# A nanobody against bacterial hydroxymyristoyl-ACP dehydratase

The target, hydroxymyristoyl-ACP dehydratase (possibly one domain of it): MARVTVADNSPWFAGHFPGNPILPGIAQLHMVAGVVAFSRQESLYIHSLNRVKFKKLVRPGEPMQIHVATAGDDNRYSFRITQDNQDVCSGMMSLADKR

The starting nanobody: QVQLQESGGGLVQAGGSLRLSCAASGSSISNVNMGWYRQAPGKLRELVAAIYRNGRTNYADSVKGRFTISRDNAKNTVYLQMNSLKAEDTAVYYCNAKNPTPFYTIEYWGQGTQVTVSS

A model of the two together, with the target as the first chain:
Amino acid sequence: MARVTVADNSPWFAGHFPGNPILPGIAQLHMVAGVVAFSRQESLYIHSLNRVKFKKLVRPGEPMQIHVATAGDDNRYSFRITQDNQDVCSGMMSLADKR
Amino acid sequence: QVQLQESGGGLVQAGGSLRLSCAASGSSISNVNMGWYRQAPGKLRELVAAIYRNGRTNYADSVKGRFTISRDNAKNTVYLQMNSLKAEDTAVYYCNAKNPTPFYTIEYWGQGTQVTVSS
């Protein structure tokens, strides 16, 4: 389980939304892939997504807990993002490396 | 899955020495920033020592000259050599691994090991 905190000055908040900064869902998915890439010490990109669900908004400086597990084969993962034991985002992704 | 496991804590008399170990699994630590933090009862967790991926180190003023952080990449382990221990060094010691990017930080924490310094 990784703890992930987004910087207040992150470009992910620009335009998202004026006066009400919210971490976009795509940035959250990028961070899930980043957790796997760090663990494997590899450059990885999201190949596919499945059953992605967002339940809670994430704001600047709020730490997230990212849980990742292999899901049947080497490149497929189930993931769950929580804050204070409340679900933020969950789903499945497959990752691939560049050749 | 990345995991950090501390060991080497215990009870030691003032003036004594201990060596803490933090064994990492699930990823290599050779390219990450590693650190030791401590928390005494009723106090905030504080940085004790850091070793950056470029080999540079940083120490809290309270431990400079007494503590040494080091890294053994072949064993995937970080150490804290603690000499000339004082009662105020009594705390739970935590290992931390950080992989910051310009826009977010991924980090992992160990469960901690107790160090108790008696007079």
């Amino acid at each position: 389980m990784a703890r992930v905190t987004v910087a207040d000055n992150s470009p992910w908040f620009a335009g998202h939304f004026p006066g009400n900064p919210i971490l976009p869902g795509i940035a959250q998915l990028h961070m899930v892939a980043g957790v796997v890439a760090f663990s494997r010490q590899e450059s990885l990109y999201i190949h596919s997504l499945n059953r992605v669900k967002f339940k809670k908004l994430v704001r600047p400086g709020e730490p997230m807990q990212i849980h990742v597990a292999t899901a049947g084969d080497d490149n497929r993962y189930s993931f769950r993002i929580t804050q204070d034991n409340q679900d933020v985002c969950s789903g499945m992704m497959s990752l691939a490396d560049k050749r | 899955q990345v995991q950090l496991q501390e060991s080497g804590g215990g009870l030691v008399q003032a003036g004594g020495s201990l060596r803490l170990s933090c064994a990492a699994s699930g990823s290599s630590i050779s390219n990450v920033n590693m650190g030791w933090y401590r928390q005494a009862p009723g106090k905030l967790r504080e940085l004790v020592a850091a070793i950056y991926r470029n080999g540079r180190t940083n120490y809290a003023d309270s431990v400079k000259g007494r503590f040494t952080i080091s890294r053994d990449n072949a064993k995937n382990t970080v150490y804290l050599q603690m000499n000339s221990l004082k009662a105020e060094d009594t705390a739970v010691y935590y290992c931390n691994a950080k992989n910051p990017t310009p826009f977010y930080t991924i980090e992992y924490w160990g469960q901690g090991t107790q160090v108790t310094v008696s007079s």

Residues are numbered sequentially along each chain, not by an antibody scheme. Every complex here is a model, and every outcome a prediction drawn from it, not a measurement.

The site comprises the target's N-terminal strand, the following loop, and helical residues including Trp12, Met31, Phe38 and Ser39. The binder's CDR3 pairs backbone to backbone with the strand, while CDR1 lies near target Phe38 to Gln41.

## The edges of the interface

What happens with G26M in CDR1 and F103I in CDR3? The pair is predicted to strengthen binding and becomes the baseline, the design on which further edits are made. Met26 trades glycine's backbone hydrogen bond to target Ser39 for packing against Phe38 and Gln41. Ile103 meets target Trp12, giving up phenylalanine's contacts with Ala7, Ser10 and Pro11. Binder Ser27 loses its hydrogen bonds, and binder Gln1 gains one to target Met1. New packing may outweigh the losses, but neither edit can be credited alone.

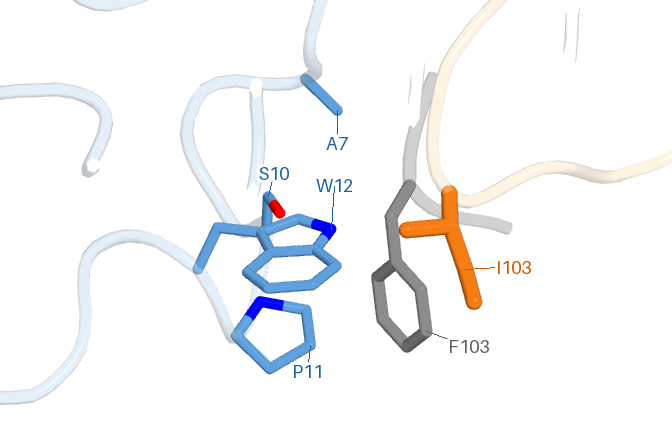
F103I near target Ala7, Ser10, Pro11 and Trp12, with the old side chain gray, the new one orange and target residues blue. In every panel, a dashed line is a polar contact in that particular model; only those that persist from model to model count as bonds in the text.

What does Y108F do at the end of CDR3? The predicted effect is about neutral, and the baseline keeps Tyr108. Either ring rests against target Met1, Ala2 and Phe38, so the hydroxyl seems to matter little, although binder Gln1 loses its hydrogen bond.

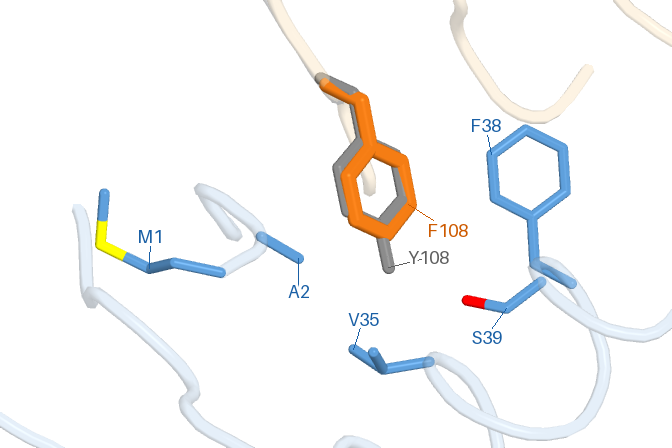
Y108F beside target Met1, Ala2 and Phe38.

How do S27T in CDR1 and N99R in CDR3 fare? This mutant is far inferior by the score and is dropped. Thr27 leans on target Gln41, which serine only grazes, and Arg99 keeps asparagine's contact with target Phe38. Binder Ile103 gains a backbone bond to target Ala7, but binder Met26 loses its packing and Gln1 its hydrogen bond. The larger side chains may unsettle CDR1.

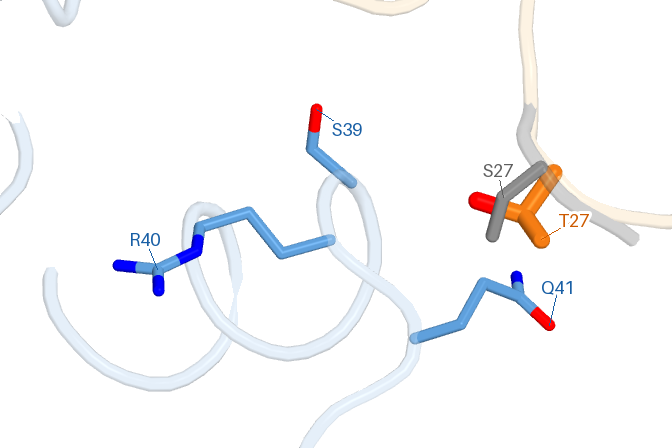
S27T beside target Ser39, Arg40 and Gln41.

## The CDR3 strand and the residues around target Phe38

What if Y104E replaces a CDR3 ring with an acid? The edit is computed to be favorable and joins the baseline. Tyr104 lies against target Val6 and Met31, whereas Glu104 keeps the Met31 contact and hydrogen-bonds to target Trp12, whose indole NH suits a carboxylate. Binder Ile103 also gains a backbone bond to target Ala7 and contact with Ser10, suggesting a better-seated loop.

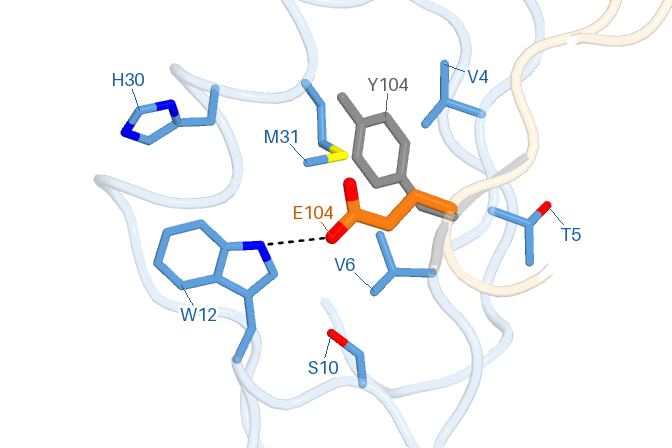
Y104E among target Val6, Ser10, Trp12 and Met31.

And if E104Y restores the ring while I106L changes a nearby side chain's branching? The calculation strongly disfavors the pair, which is discarded. In the baseline, Ile106 nestles among target Val4, Gly34, Val35 and Phe38; the mutant cannot be placed reliably. Removing the glutamate that bonds to target Trp12 probably hurts, and leucine's share is unknown.

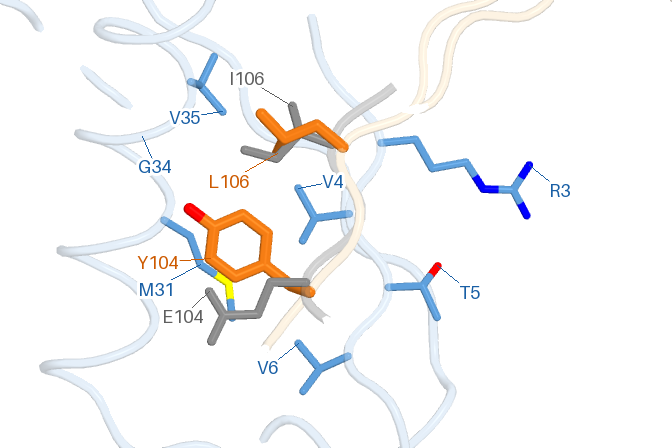
I106L and E104Y with target Val4, Val6, Met31, Gly34 and Val35.

What about V32L in CDR1 with T105I in CDR3? They are predicted to weaken binding, so the baseline stands. Residue 32 still touches target Phe38, and residue 105 still pairs with the backbone of target Thr5. The contacts do not explain the decline.

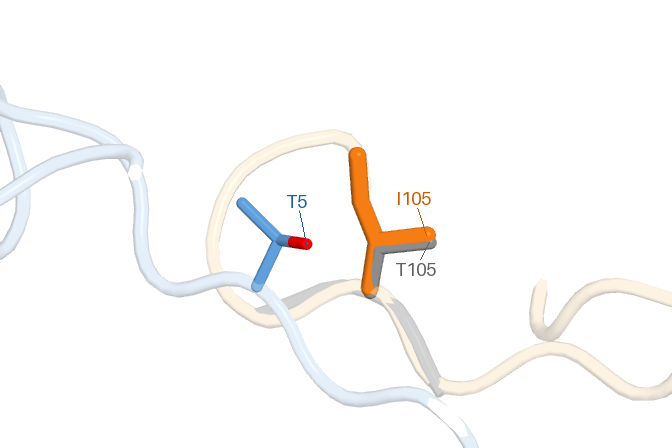
T105I opposite target Thr5.

How does CDR3 respond to K98L and N99W? The predicted effect is strongly negative, and neither is kept. Lys98 only brushes target Phe38 while Asn99 sits against it, and the mutant has no dependable bound arrangement. Tryptophan may be too bulky, though the lost lysine could also matter.

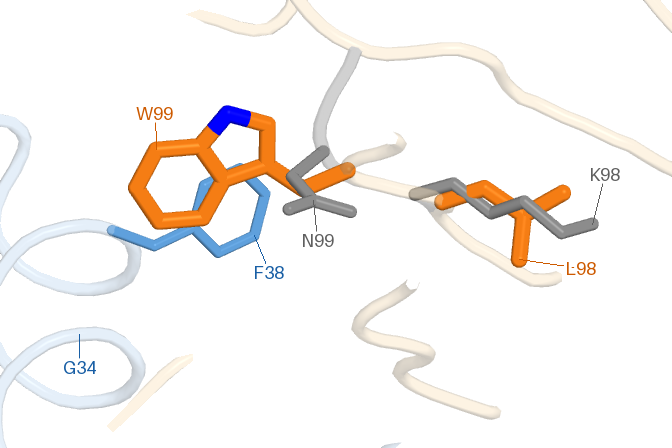
N99W and K98L near target Gly34 and Phe38.

What, then, of N99D alone? It is computed to be highly unfavorable, and Asn99 stays. Aspartate is nearly the same size and still contacts target Phe38, so the contacts offer no explanation. A charge may be costly beside this nonpolar ring, or the amide may help shape the loop.

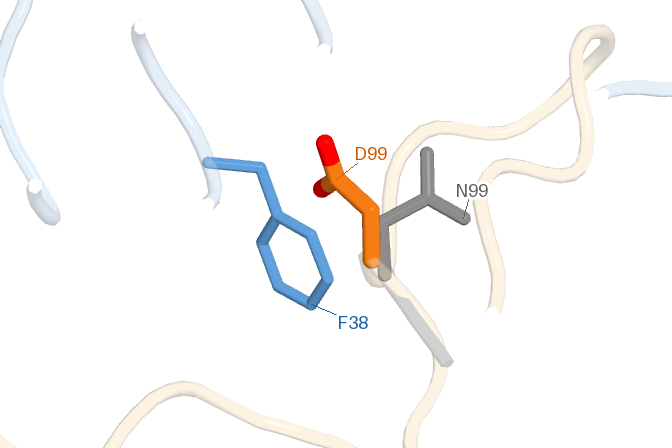
N99D beside target Phe38.

Where do S28T in CDR1 and T105D in CDR3 lead? The mutant is far inferior by the score and is set aside. Ser28 scarcely reaches target Gln41, while Thr105 pairs with target Thr5; after the edits, the binder's placement is uncertain. Aspartate's low strand propensity could contribute, but the edits are not separated.

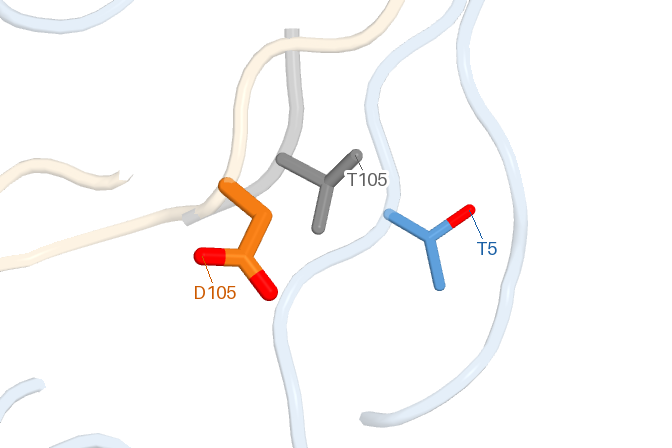
T105D opposite target Thr5.

## The middle of CDR3 and the CDR1 loop

What comes of T101N in CDR3? The calculation favors it, and Asn101 enters the baseline. Neither threonine nor asparagine holds a lasting contact with the target, so any benefit is presumably indirect, perhaps through loop conformation.

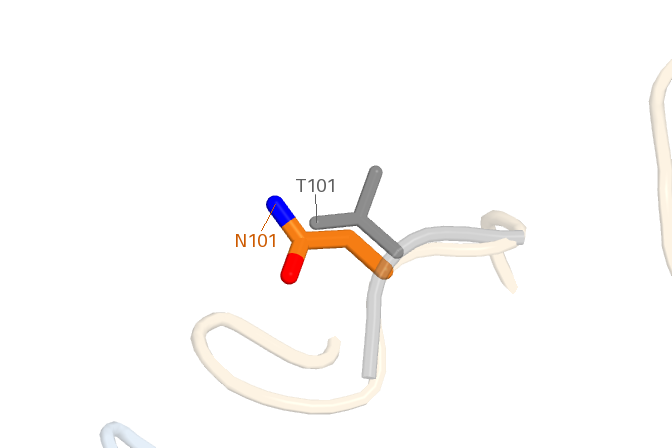
T101N, with no target residue near enough to draw.

How does V32N in CDR1 compare? It is predicted to weaken binding greatly, so Val32 remains. Asn32 still meets target Phe38, but binder Met26 loses contact with both that ring and target Gln41. A polar amide may disrupt the nonpolar cluster that valine supports.

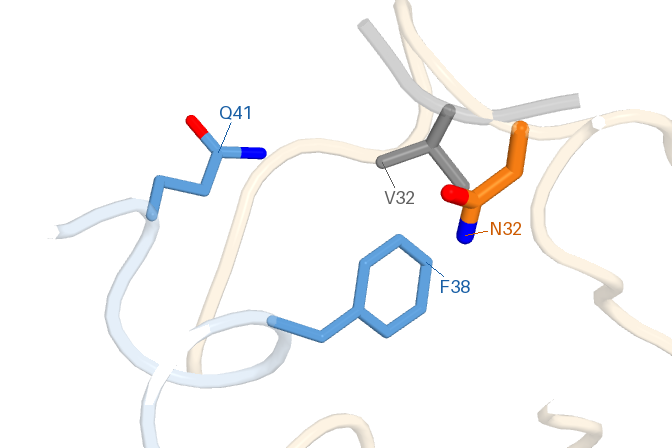
V32N near target Phe38 and Gln41.

What if S27G and I103V each shorten a side chain? The mutant is superior by the score and becomes the baseline. Ser27, by now hydrogen-bonded to the backbone of target Arg40, gives way to a glycine that bonds backbone to backbone with target Ser39. Binder Met26 shifts from target Gln41 to Ser39. Val103 keeps the contacts with target Ala7 and Ser10 and adds Asn9. Both loops may settle more closely, though either edit could carry the gain.

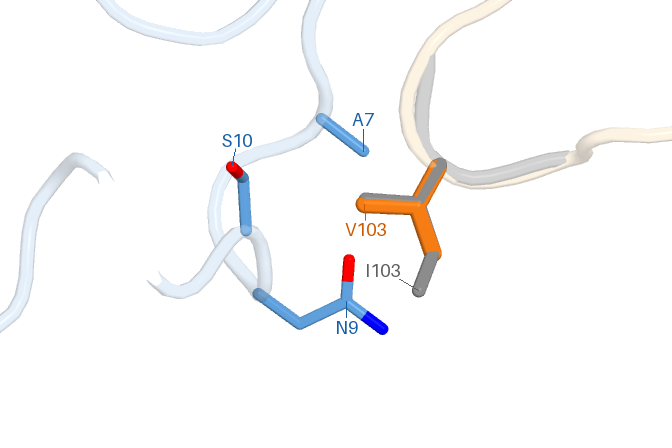
I103V beside target Ala7, Asn9 and Ser10.

And if S28Q and V103Y each lengthen one? The predicted effect is sharply negative, and the baseline holds. Gln28, like serine, only skims target Gln41. Tyr103 retains valine's contacts and adds target Pro11. Binder Asn31 gains a hydrogen bond to target Gln41, while binder Met26 leaves target Ser39. The contacts do not readily explain so large a drop, and added contacts need not mean a better fit.

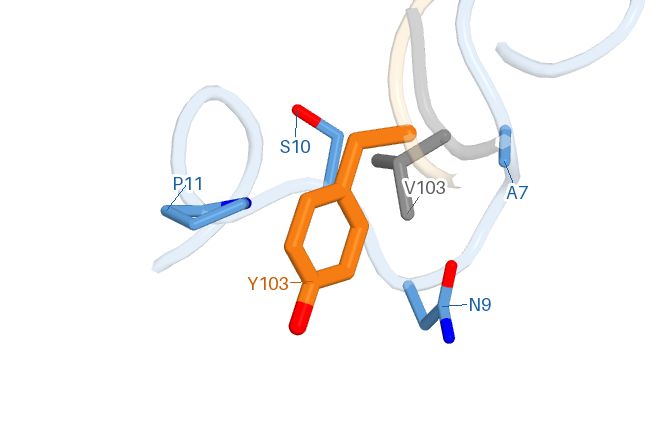
V103Y beside target Ala7, Asn9, Ser10 and Pro11.

## The two arms of CDR3

What follows from N99L with T105I? The pair is strongly disfavored by the calculation and is not adopted. The original residues touch target Phe38 and Thr5 respectively, but the mutant yields no trustworthy complex. Leucine removes the amide, as do the other poorly faring edits at 99, yet T105I also appears in an earlier unfavorable mutant, so either may be responsible.

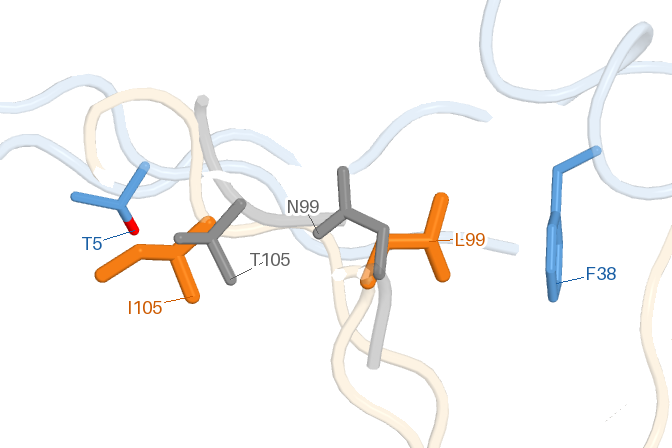
T105I and N99L with target Thr5 and Phe38.

What does E107F do? It is predicted to weaken binding severely, and Glu107 is retained. Glutamate engages target Arg3 through backbone pairing, packing and a salt bridge. Phenylalanine cannot supply the charge, which may be why the mutant finds no convincing position.

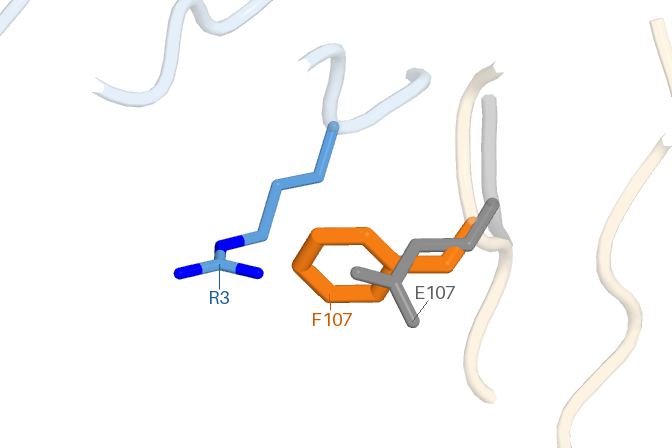
E107F laid onto the earlier design's pose, beside target Arg3.

What is the effect of A97G with P102V? The pair is far inferior by the score, and the baseline is unchanged. Ala97 and Pro102 make only glancing contact with target Phe38 and Ala7 respectively, yet the mutant cannot be positioned with any assurance. Adding a glycine and removing a proline both free the backbone, so CDR3 may lose its shape.

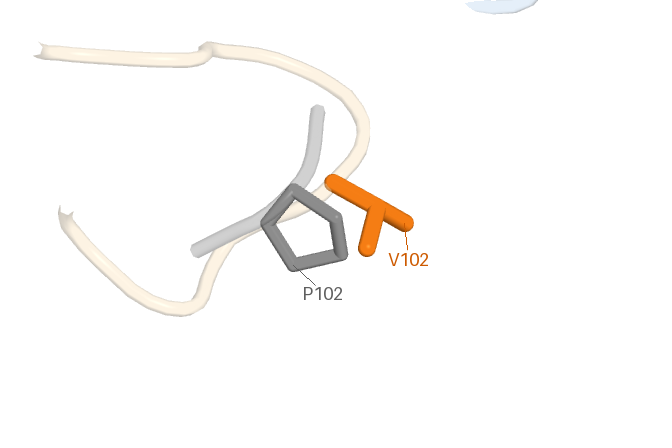
P102V, with no target residue close enough to show.

How about N54D in CDR2 with I106E in CDR3? The mutant is computed to be very unfavorable and is dropped. Its bound geometry is unresolved. Asn54 has no persistent target contact, so suspicion falls on Glu106, which would put a charge among nonpolar target Val4, Val35 and Phe38, though that edit is not tested alone.

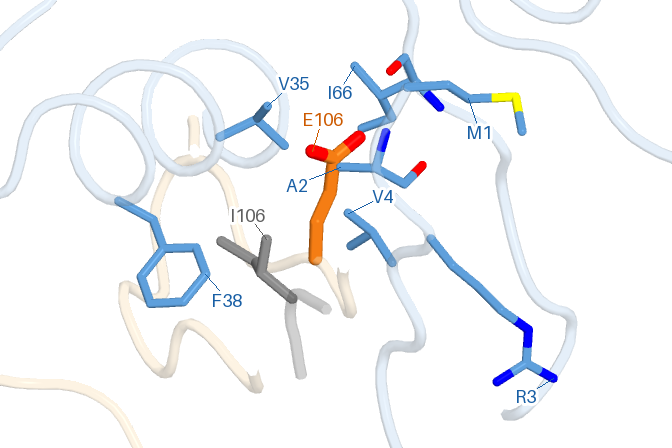
I106E laid onto the earlier design's pose, among target Val4, Val35 and Phe38.

What if E107D keeps the charge on a shorter side chain? The predicted effect is strongly negative, so Glu107 stays. No reliable complex emerges. Aspartate is one methylene shorter and may be unable to reproduce the salt bridge and packing with target Arg3, suggesting that reach matters as well as charge.

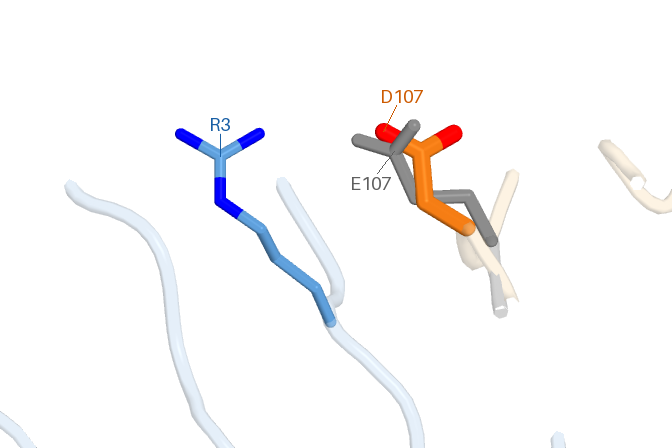
E107D laid onto the earlier design's pose, beside target Arg3.

## The whole interface

The best design carries G26M, S27G, T101N, F103V and Y104E, and is far superior to the starting nanobody by the score, with a confidently predicted interface.

Its sequence: QVQLQESGGGLVQAGGSLRLSCAASMGSISNVNMGWYRQAPGKLRELVAAIYRNGRTNYADSVKGRFTISRDNAKNTVYLQMNSLKAEDTAVYYCNAKNPNPVETIEYWGQGTQVTVSS

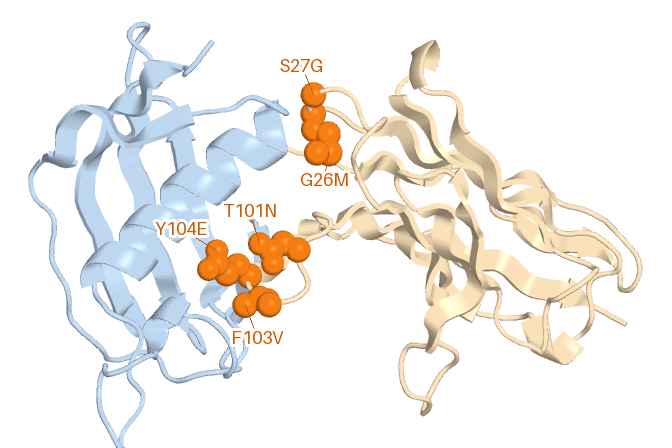
The final complex, with the target pale blue, the binder pale orange and the side chains that differ from the start as orange spheres.

What does this target want from a binder? The predictions favor a CDR3 whose residues 103, 105 and 107 pair with the backbone of target Ala7, Thr5 and Arg3. Along that stretch they favor a compact Val103, Glu104 to bond with target Trp12, threonine at 105, a nonpolar Ile106 between the target's strand and helix, and a full-length Glu107 for target Arg3. Either tyrosine or phenylalanine serves at 108. Around target Phe38 they favor binder Met26, Val32 and Asn99, with Gly27 beside target Ser39, and Asn101 seems to help indirectly.

The clearest things to avoid in the binder, each disfavored as a single edit, are asparagine at 32, aspartate at 99, and aspartate or phenylalanine at 107. Paired edits also caution, less directly, against other replacements of Asn99, a ring at 103, a charge at 106 and a looser CDR3 backbone.